Minibinder design against a bacterial lipocalin-like domain-containing protein

The target is a lipocalin-like domain-containing protein from bacteria.

Target sequence: MKHYALILVTFLVFSCSADPKTYIEHINGYWEIEEVTLHNGEKKAYNYNDTIDYFEINDSLNGFRKKLKPNFSGTFETSKDVENIKLVLENDSLNIYYTTPFSKWKETVLLATKEQLKIVNQNKHVYLYKRYQPLDLD

Starting binder sequence: GPLYLDPRLVNVLQFLLPKFKRETKEQGKEGAVDGPEEDVVEAVFRVFLANFKVEESELTEKQRNRVKDTLRYVIREDRQ

Computed backbone of the complex, before any changes:
């Protein structure tokens, strides 16, 4: 009886996984790193980082990612370096394909909501992001 | 310190203090890291201004004091 209840609860949790197609509408915008989980399970938490990620993806699922440094005046310092990206739904996963003049690589979106973005790279490092929050001194 | 400190500003300054220490050591001025508290406050405040690309005059006196008071807290905690 108890192991059937435990199995049922576990199965329901897996059955509640979001459809990866729904992640697409949440990826765009400004994201700040909250935690990295290494392939060995070790976690590194970030209370603050001076660099954030910005995603801009169009209706054709093409776009770019930039690293930005927020300024106090509400603008961002950036380099001209841009990672071109394409989102691909394949094998019940949402993949991000990156291209620069120097390299190409892939990451997979594990979760994207209004407030969270979780991405895994090919080395099995998991990046958890939260929406960027500017510093307010008032 | 008291819970009324702005946690976001504390986190920013906790990030910037090690940056100041590293940059100061690279310049061969490691002794300044352990110097008088107010000298370190002024130095890290300059790192704060540079990090956010803001001139000191663009902040109000209240805003500058808030940053410096929070810096005093962060430096005290770091030195314990």

All structures and shifts in binding described here are computational predictions, not measurements.

The first design changes binder Arg8 to Lys and Phe15 to Trp, both in helix 1. Under these changes, predicted binding is better, and both are kept. Lys8 preserves arginine's salt bridge to target Glu32, backbone hydrogen bond to Gln133 and contact with Leu135. It also reaches Tyr48 and no longer sits near the target's positive Lys130, which may relieve repulsion. Trp15 lays a larger ring against the same target residues as before, Tyr48 and Asp50. Either change could account for the gain.

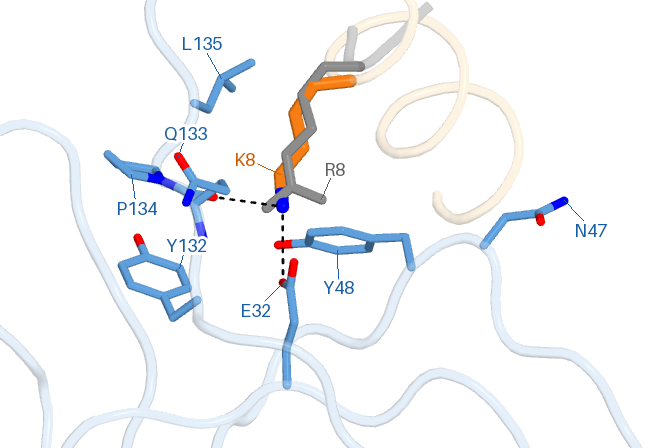
Arg8 to Lys near target Glu32, Tyr48, Gln133 and Leu135, with the old side chain gray, the new one orange and target residues blue. In every panel, a dashed line is a polar contact in that particular model; the text counts only contacts that most of the models share.

Next, loop residues Asp6 and Lys53 become Asn and Arg. Computed binding strength is higher than for the best design so far, and both changes carry forward. Asp6 only grazes target Leu135 and Asp136, whereas neutral Asn6 hydrogen-bonds to the Asp136 backbone without bringing a like charge. Arg53 gives up lysine's salt bridge to target Glu77 but still lies against it, and its broader tip hydrogen-bonds to Asn71 and the Pro70 backbone.

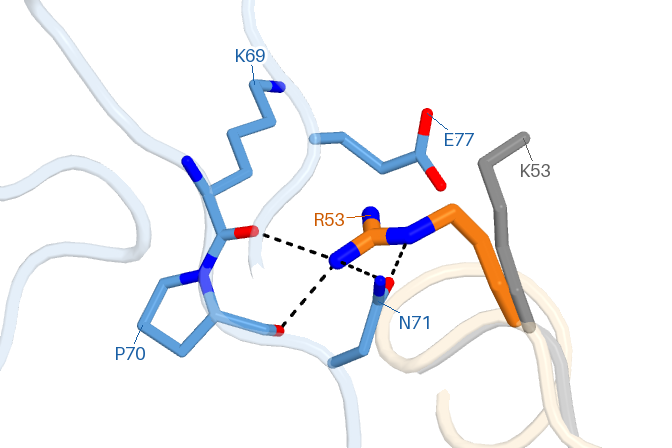
Lys53 to Arg beside target Lys69, Pro70, Asn71 and Glu77.

The third design changes Arg53 to Leu and, in helix 4, Gln63 to Glu and Val67 to Thr. This form is predicted to grip the target far less tightly and is dropped. No reliable placement emerges, so only the old contacts offer clues. Leucine cannot make Arg53's hydrogen bonds, Glu63 would put an acid where glutamine bonds to target Asp138, and Thr67 would bring a hydroxyl to hydrophobic Leu137.

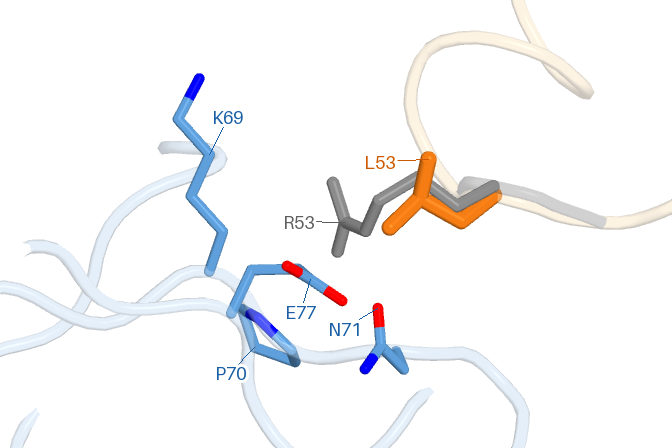
Arg53 to Leu, overlaid on the earlier design's pose, with target Pro70, Asn71 and Glu77.

With Lys8 to Ile and Asn11 to Asp in helix 1, interaction with the target is expected to be disfavoured, so neither is kept. Ile8 still touches target Gln133 and Leu135 but loses the Glu32 salt bridge and the Gln133 backbone bond. Asp11 stays against target Asn47 without asparagine's hydrogen bond to its backbone. Both changes remove hydrogen-bond donors, a plausible cause.

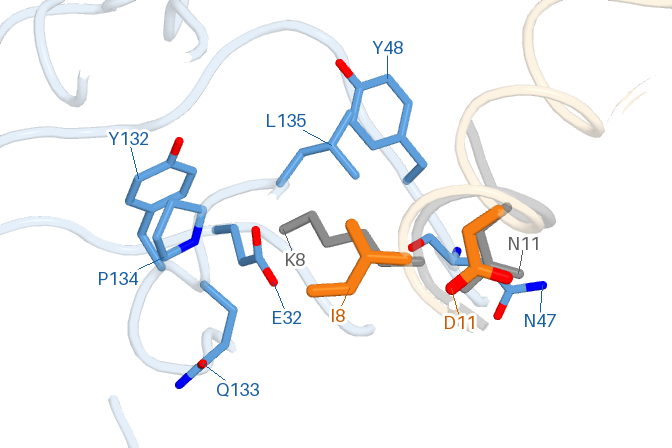
Lys8 to Ile and Asn11 to Asp near target Glu32, Asn47, Gln133 and Leu135.

Under Leu9 to Phe in helix 1 and Arg53 to Gln, modelled binding is far worse, and the design is set aside. Leu9 touches target Leu135 and Leu137, while Phe9 trades Leu135 for Phe72. Gln53 bonds to target Glu77 instead of Pro70 and Asn71. The binder's Asn6, Phe48 and Leu59 also lose contacts, suggesting a wider disturbance of the fit.

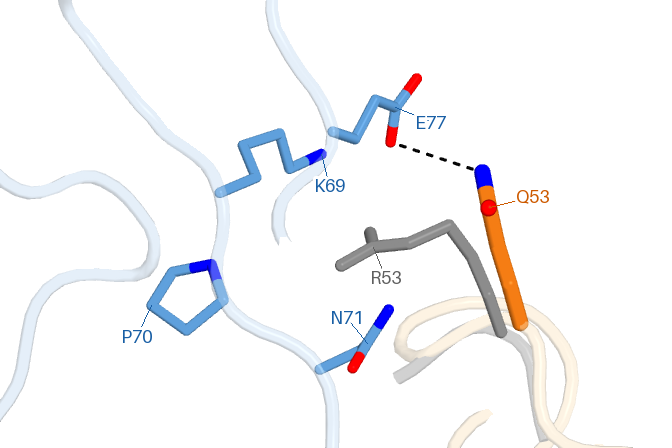
Arg53 to Gln among target Pro70, Asn71 and Glu77.

The sixth design pairs Asn11 to Asp with Arg53 to Lys. Its predicted binding strength is lower than that of the best design so far, which stands. Asp11 again lacks the bond to target Asn47. Lys53 regains the salt bridge to target Glu77 but lets go of Pro70 and Asn71, so charge alone may not replace arginine's hydrogen bonding, though Asp11 could explain the loss too.

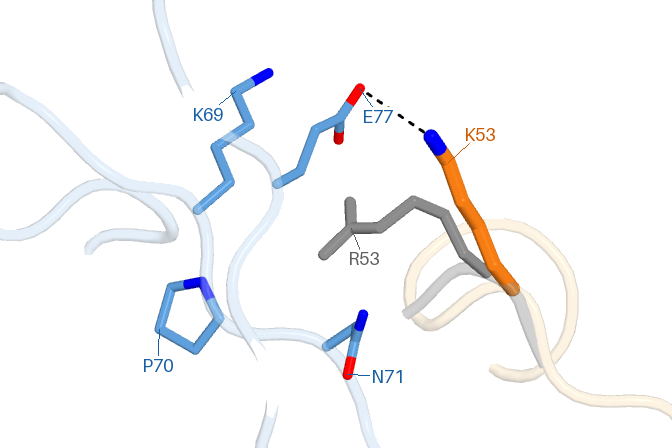
Arg53 to Lys beside target Pro70, Asn71 and Glu77.

Then come Asn11 to Tyr, Trp15 to Val and, in helix 3, Phe48 to Tyr. This form is expected to hold the target much less tightly and is discarded. Its position on the target is uncertain. Tyr11 may crowd target Asn47, valine offers little of tryptophan's surface to target Tyr48 and Asp50, and binder position 48 gains a hydroxyl near the target's nonpolar Leu135.

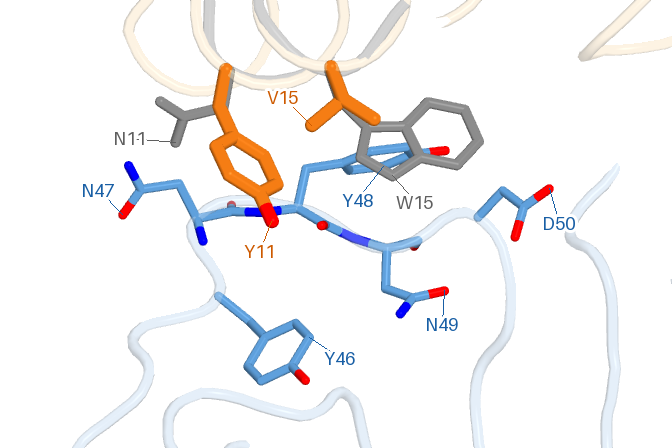
Asn11 to Tyr and Trp15 to Val, superimposed on the earlier design's pose, near target Asn47, Tyr48 and Asp50.

With Val12 to Met in helix 1 and Arg66 to Trp in helix 4, the modelled interaction is disfavoured, and neither change stays. Met12 adds target Leu135 to valine's contact with Tyr48. Trp66 rests on target Leu137 but loses arginine's bonds to the Leu137 and Asp138 backbone. The added bulk may displace neighbours, since binder Leu9, Phe48 and Phe52 part from target Leu137, Leu135 and Phe72 respectively.

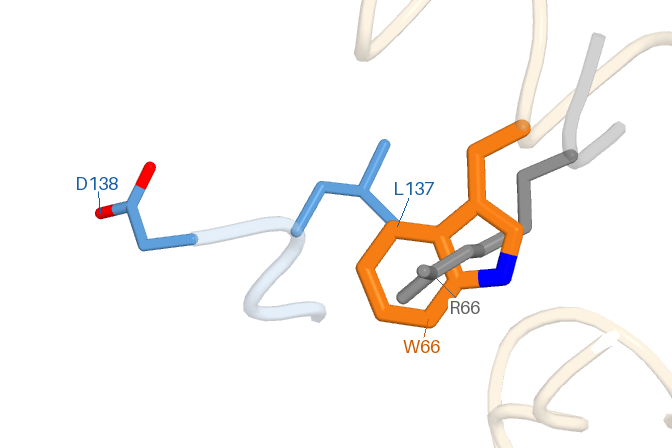
Arg66 to Trp next to target Leu137 and Asp138.

Under Leu9 to Phe and, in helix 3, Phe52 to Gln, predicted binding is much worse, and both are rejected. The complex cannot be modelled with confidence. Phe52 normally lies against target Phe72 and Leu135, a greasy surface that a polar amide probably covers poorly. Phe9 would also alter the packing at Leu135.

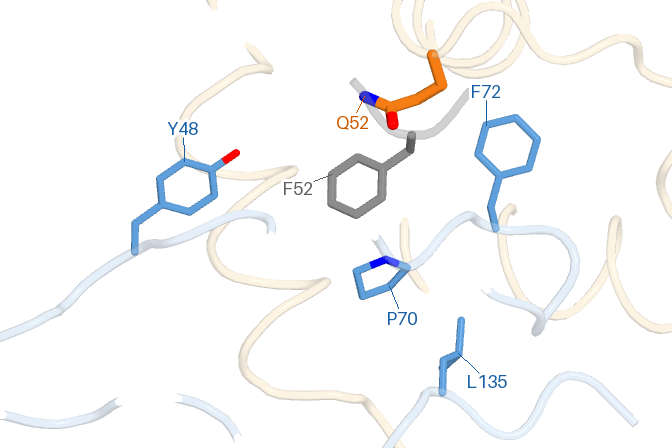
Phe52 to Gln among target Tyr48, Pro70, Phe72 and Leu135.

The tenth design changes Arg66 to Phe and Val67 to Trp. Computed binding strength falls far below the best design so far, and the pair is dropped. No dependable arrangement is found. Both original residues touch target Leu137, and adjacent aromatic rings may be too much to fit around it.

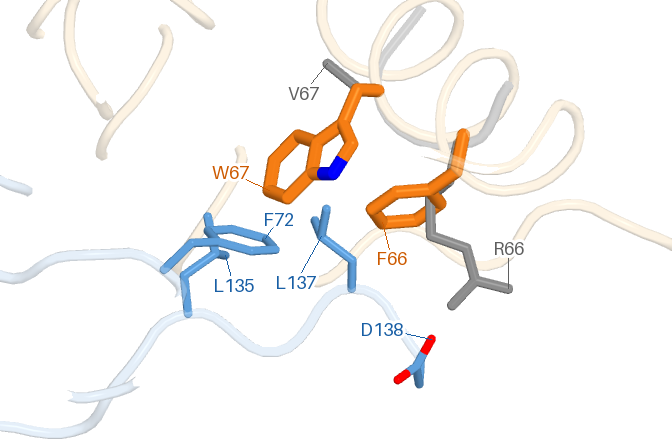
Arg66 to Phe and Val67 to Trp, laid onto the earlier design's pose, with target Phe72, Leu135, Leu137 and Disposition-free Asp138.

The form with Phe48 to His and Arg53 to Phe is predicted to grip far less tightly and is not kept. Its binding geometry is unresolved. Histidine is a more polar partner for target Leu135, and phenylalanine has no side-chain donors for Pro70 and Asn71, so each change seems mismatched to its surroundings.

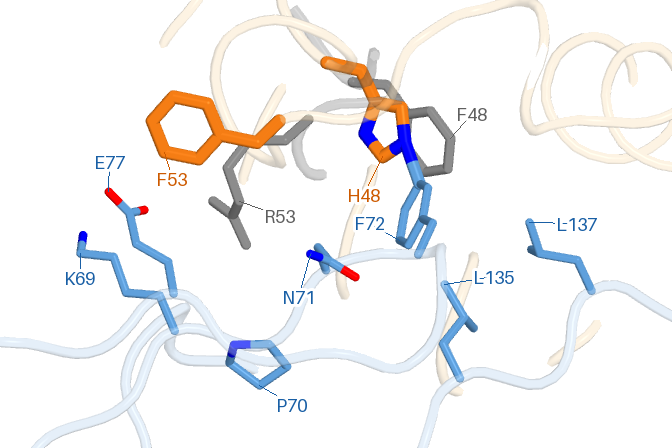
Arg53 to Phe and Phe48 to His near target Pro70, Asn71, Glu77 and Leu135.

With Trp15 to His and loop residue Leu59 to Lys, interaction is expected to be strongly disfavoured, and the best design so far remains. The binder has no trustworthy placement. His15 would cover less of target Tyr48 and Asp50, while Lys59 would put a charge where leucine meets the ring of target Phe72.

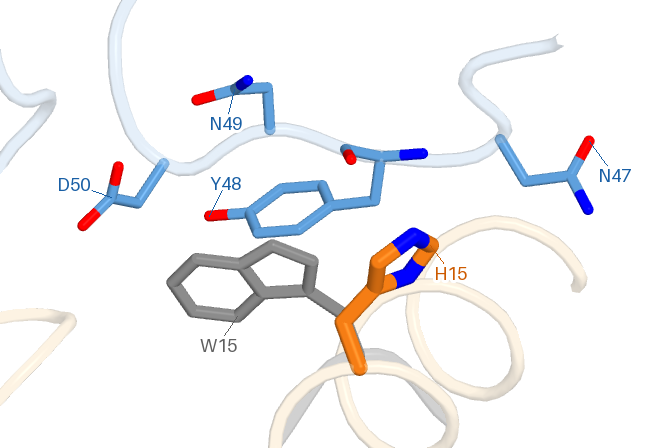
Trp15 to His, overlaid on the earlier design's pose, beside target Tyr48 and Asp50.

Under Arg53 to Asn and Arg66 to Asn, modelled binding is far worse, so both are discarded. Asn53 bonds to target Glu77 rather than Pro70 and Asn71. Asn66 keeps the backbone bond to target Leu137 but loses the packing against it and the bond to Asp138. Binder Phe52 also leaves target Leu135. These short amides probably lack the reach of the arginines.

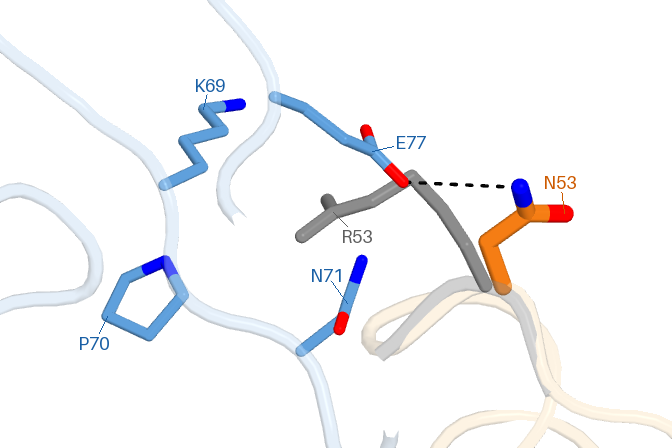
Arg53 to Asn with target Pro70, Asn71 and Glu77.

The next design adds hydroxyls, changing Val12 to Thr and Phe52 to Tyr. Predicted binding strength is lower than for the best design so far, and neither is adopted. Thr12 still touches target Tyr48, Tyr52 still touches Phe72 and Leu135, and binder Asn51 even gains a hydrogen bond to Tyr48. The contacts do not explain the loss, though burying hydroxyls may be costly.

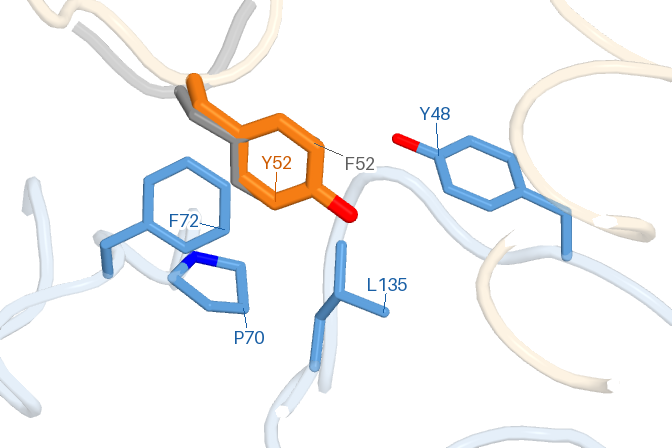
Phe52 to Tyr near target Tyr48, Phe72 and Leu135.

The form with Arg46 to Lys in helix 3 and Arg66 to Leu is predicted to grip more tightly and becomes the best design so far. Position 46 has no lasting target contact with either residue. Leu66 gives up the backbone bonds to target Leu137 and Asp138 but stays against Leu137. Those bonds therefore seem dispensable, and leucine may supply nonpolar contact without aromatic bulk, although Lys46 could contribute indirectly.

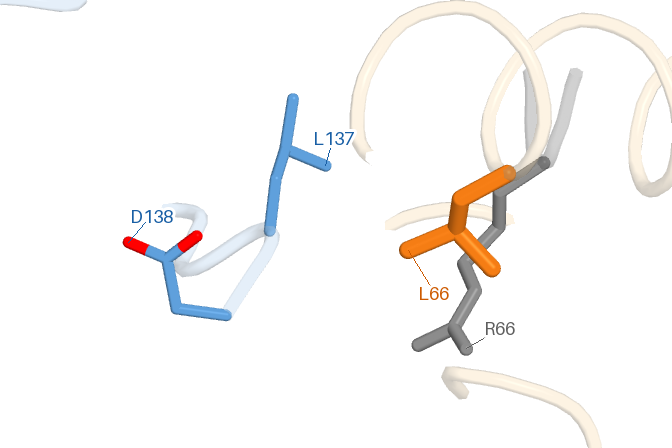
Arg66 to Leu beside target Leu137 and Asp138.

With Asn11 to Ser and Arg53 to Gln, the computed interaction is disfavoured, and both are left behind. Ser11 touches target Asn47, as asparagine now does, without a hydrogen bond. The clearer difference is at Gln53, which bonds to target Glu77 in place of Asn71 and the backbone of Lys69 and Pro70, making it the likelier cause.

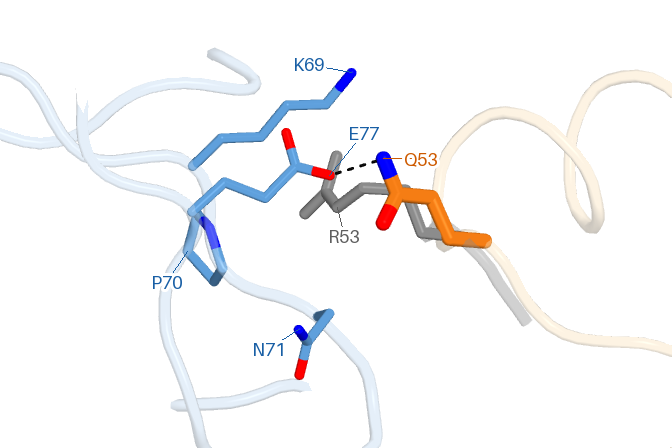
Arg53 to Gln alongside target Lys69, Pro70, Asn71 and Glu77.

Under Pro2 to Ser in the opening loop, with Val10 to Leu and Phe20 to Tyr in helix 1, predicted binding is better, and all three are kept. None of these positions holds a persistent contact with the target before or after, so the contacts leave the gain unexplained. An effect on the binder's own fold is possible.

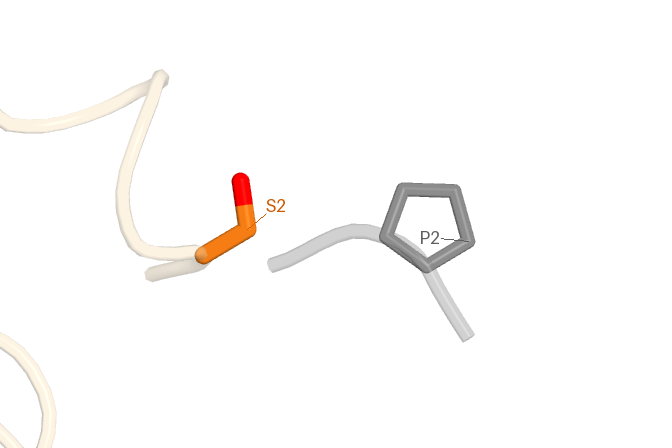
Pro2 to Ser, with the old binder laid onto the new pose and no target residue near enough to draw.

Another design changes Phe52 to Thr and Leu66 to Tyr. Expected binding strength is far below the best design so far, and it is dropped. No convincing complex forms in the prediction. Phe52 touches target Phe72 and Leu135 and shares a backbone hydrogen bond with Phe72. Small, polar threonine probably cannot fill that space, and Tyr66 may crowd target Leu137.

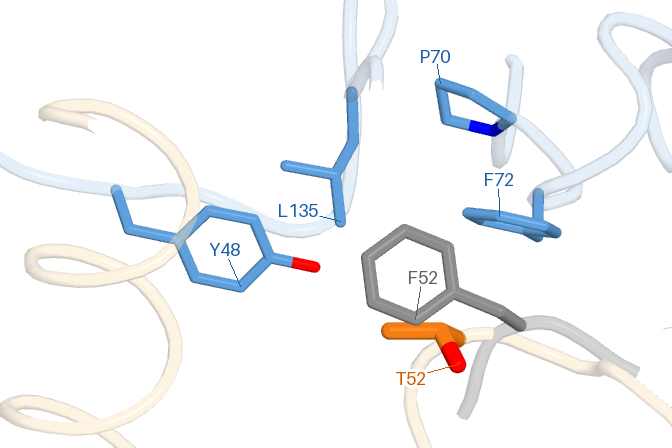
Phe52 to Thr among target Tyr48, Pro70, Phe72 and Leu135.

The best design overall is the seventeenth, which has a confidently modelled interface and is predicted to bind far better than the start. It carries Pro2 to Ser, Asp6 to Asn, Arg8 to Lys, Val10 to Leu, Phe15 to Trp, Phe20 to Tyr, Arg46 to Lys, Lys53 to Arg and Arg66 to Leu.

Final binder sequence: GSLYLNPKLLNVLQWLLPKYKRETKEQGKEGAVDGPEEDVVEAVFKVFLANFRVEESELTEKQRNLVKDTLRYVIREDRQ

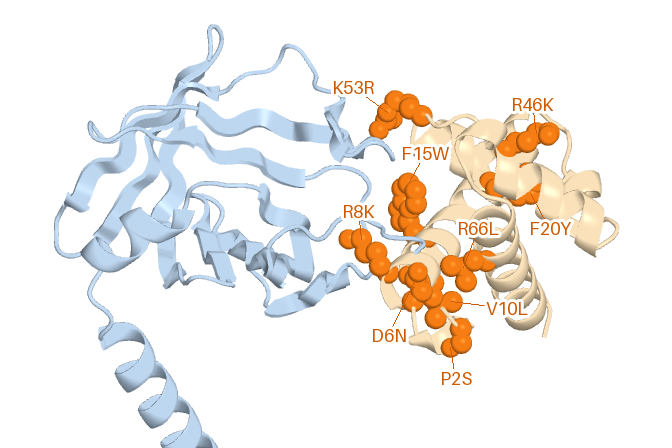
The whole final complex, with the target pale blue, the binder pale orange and side chains that differ from the start as orange spheres.

Because changes come in groups, preferences at single positions are inferences. The predictions favour nonpolar cover for target Phe72, Leu135 and Leu137, supplied by binder Leu9, Phe48, Phe52, Val54, Leu59, Leu66 and Val67, and for target Tyr48, supplied by Val12 and the large ring of Trp15. Around these patches they favour hydrogen-bond donors: Lys8 for target Glu32 and the Gln133 backbone, Arg53 for Lys69 to Asn71, Asn6 for the Asp136 backbone and Gln63 for Asp138, with Asn11 resting against Asn47. They argue against polar replacements at binder positions 12, 48, 52, 59 and 67, aromatic bulk at 9, 66 and 67, acids at 11 and 63, a smaller residue at 15, and giving up Lys8 or Arg53.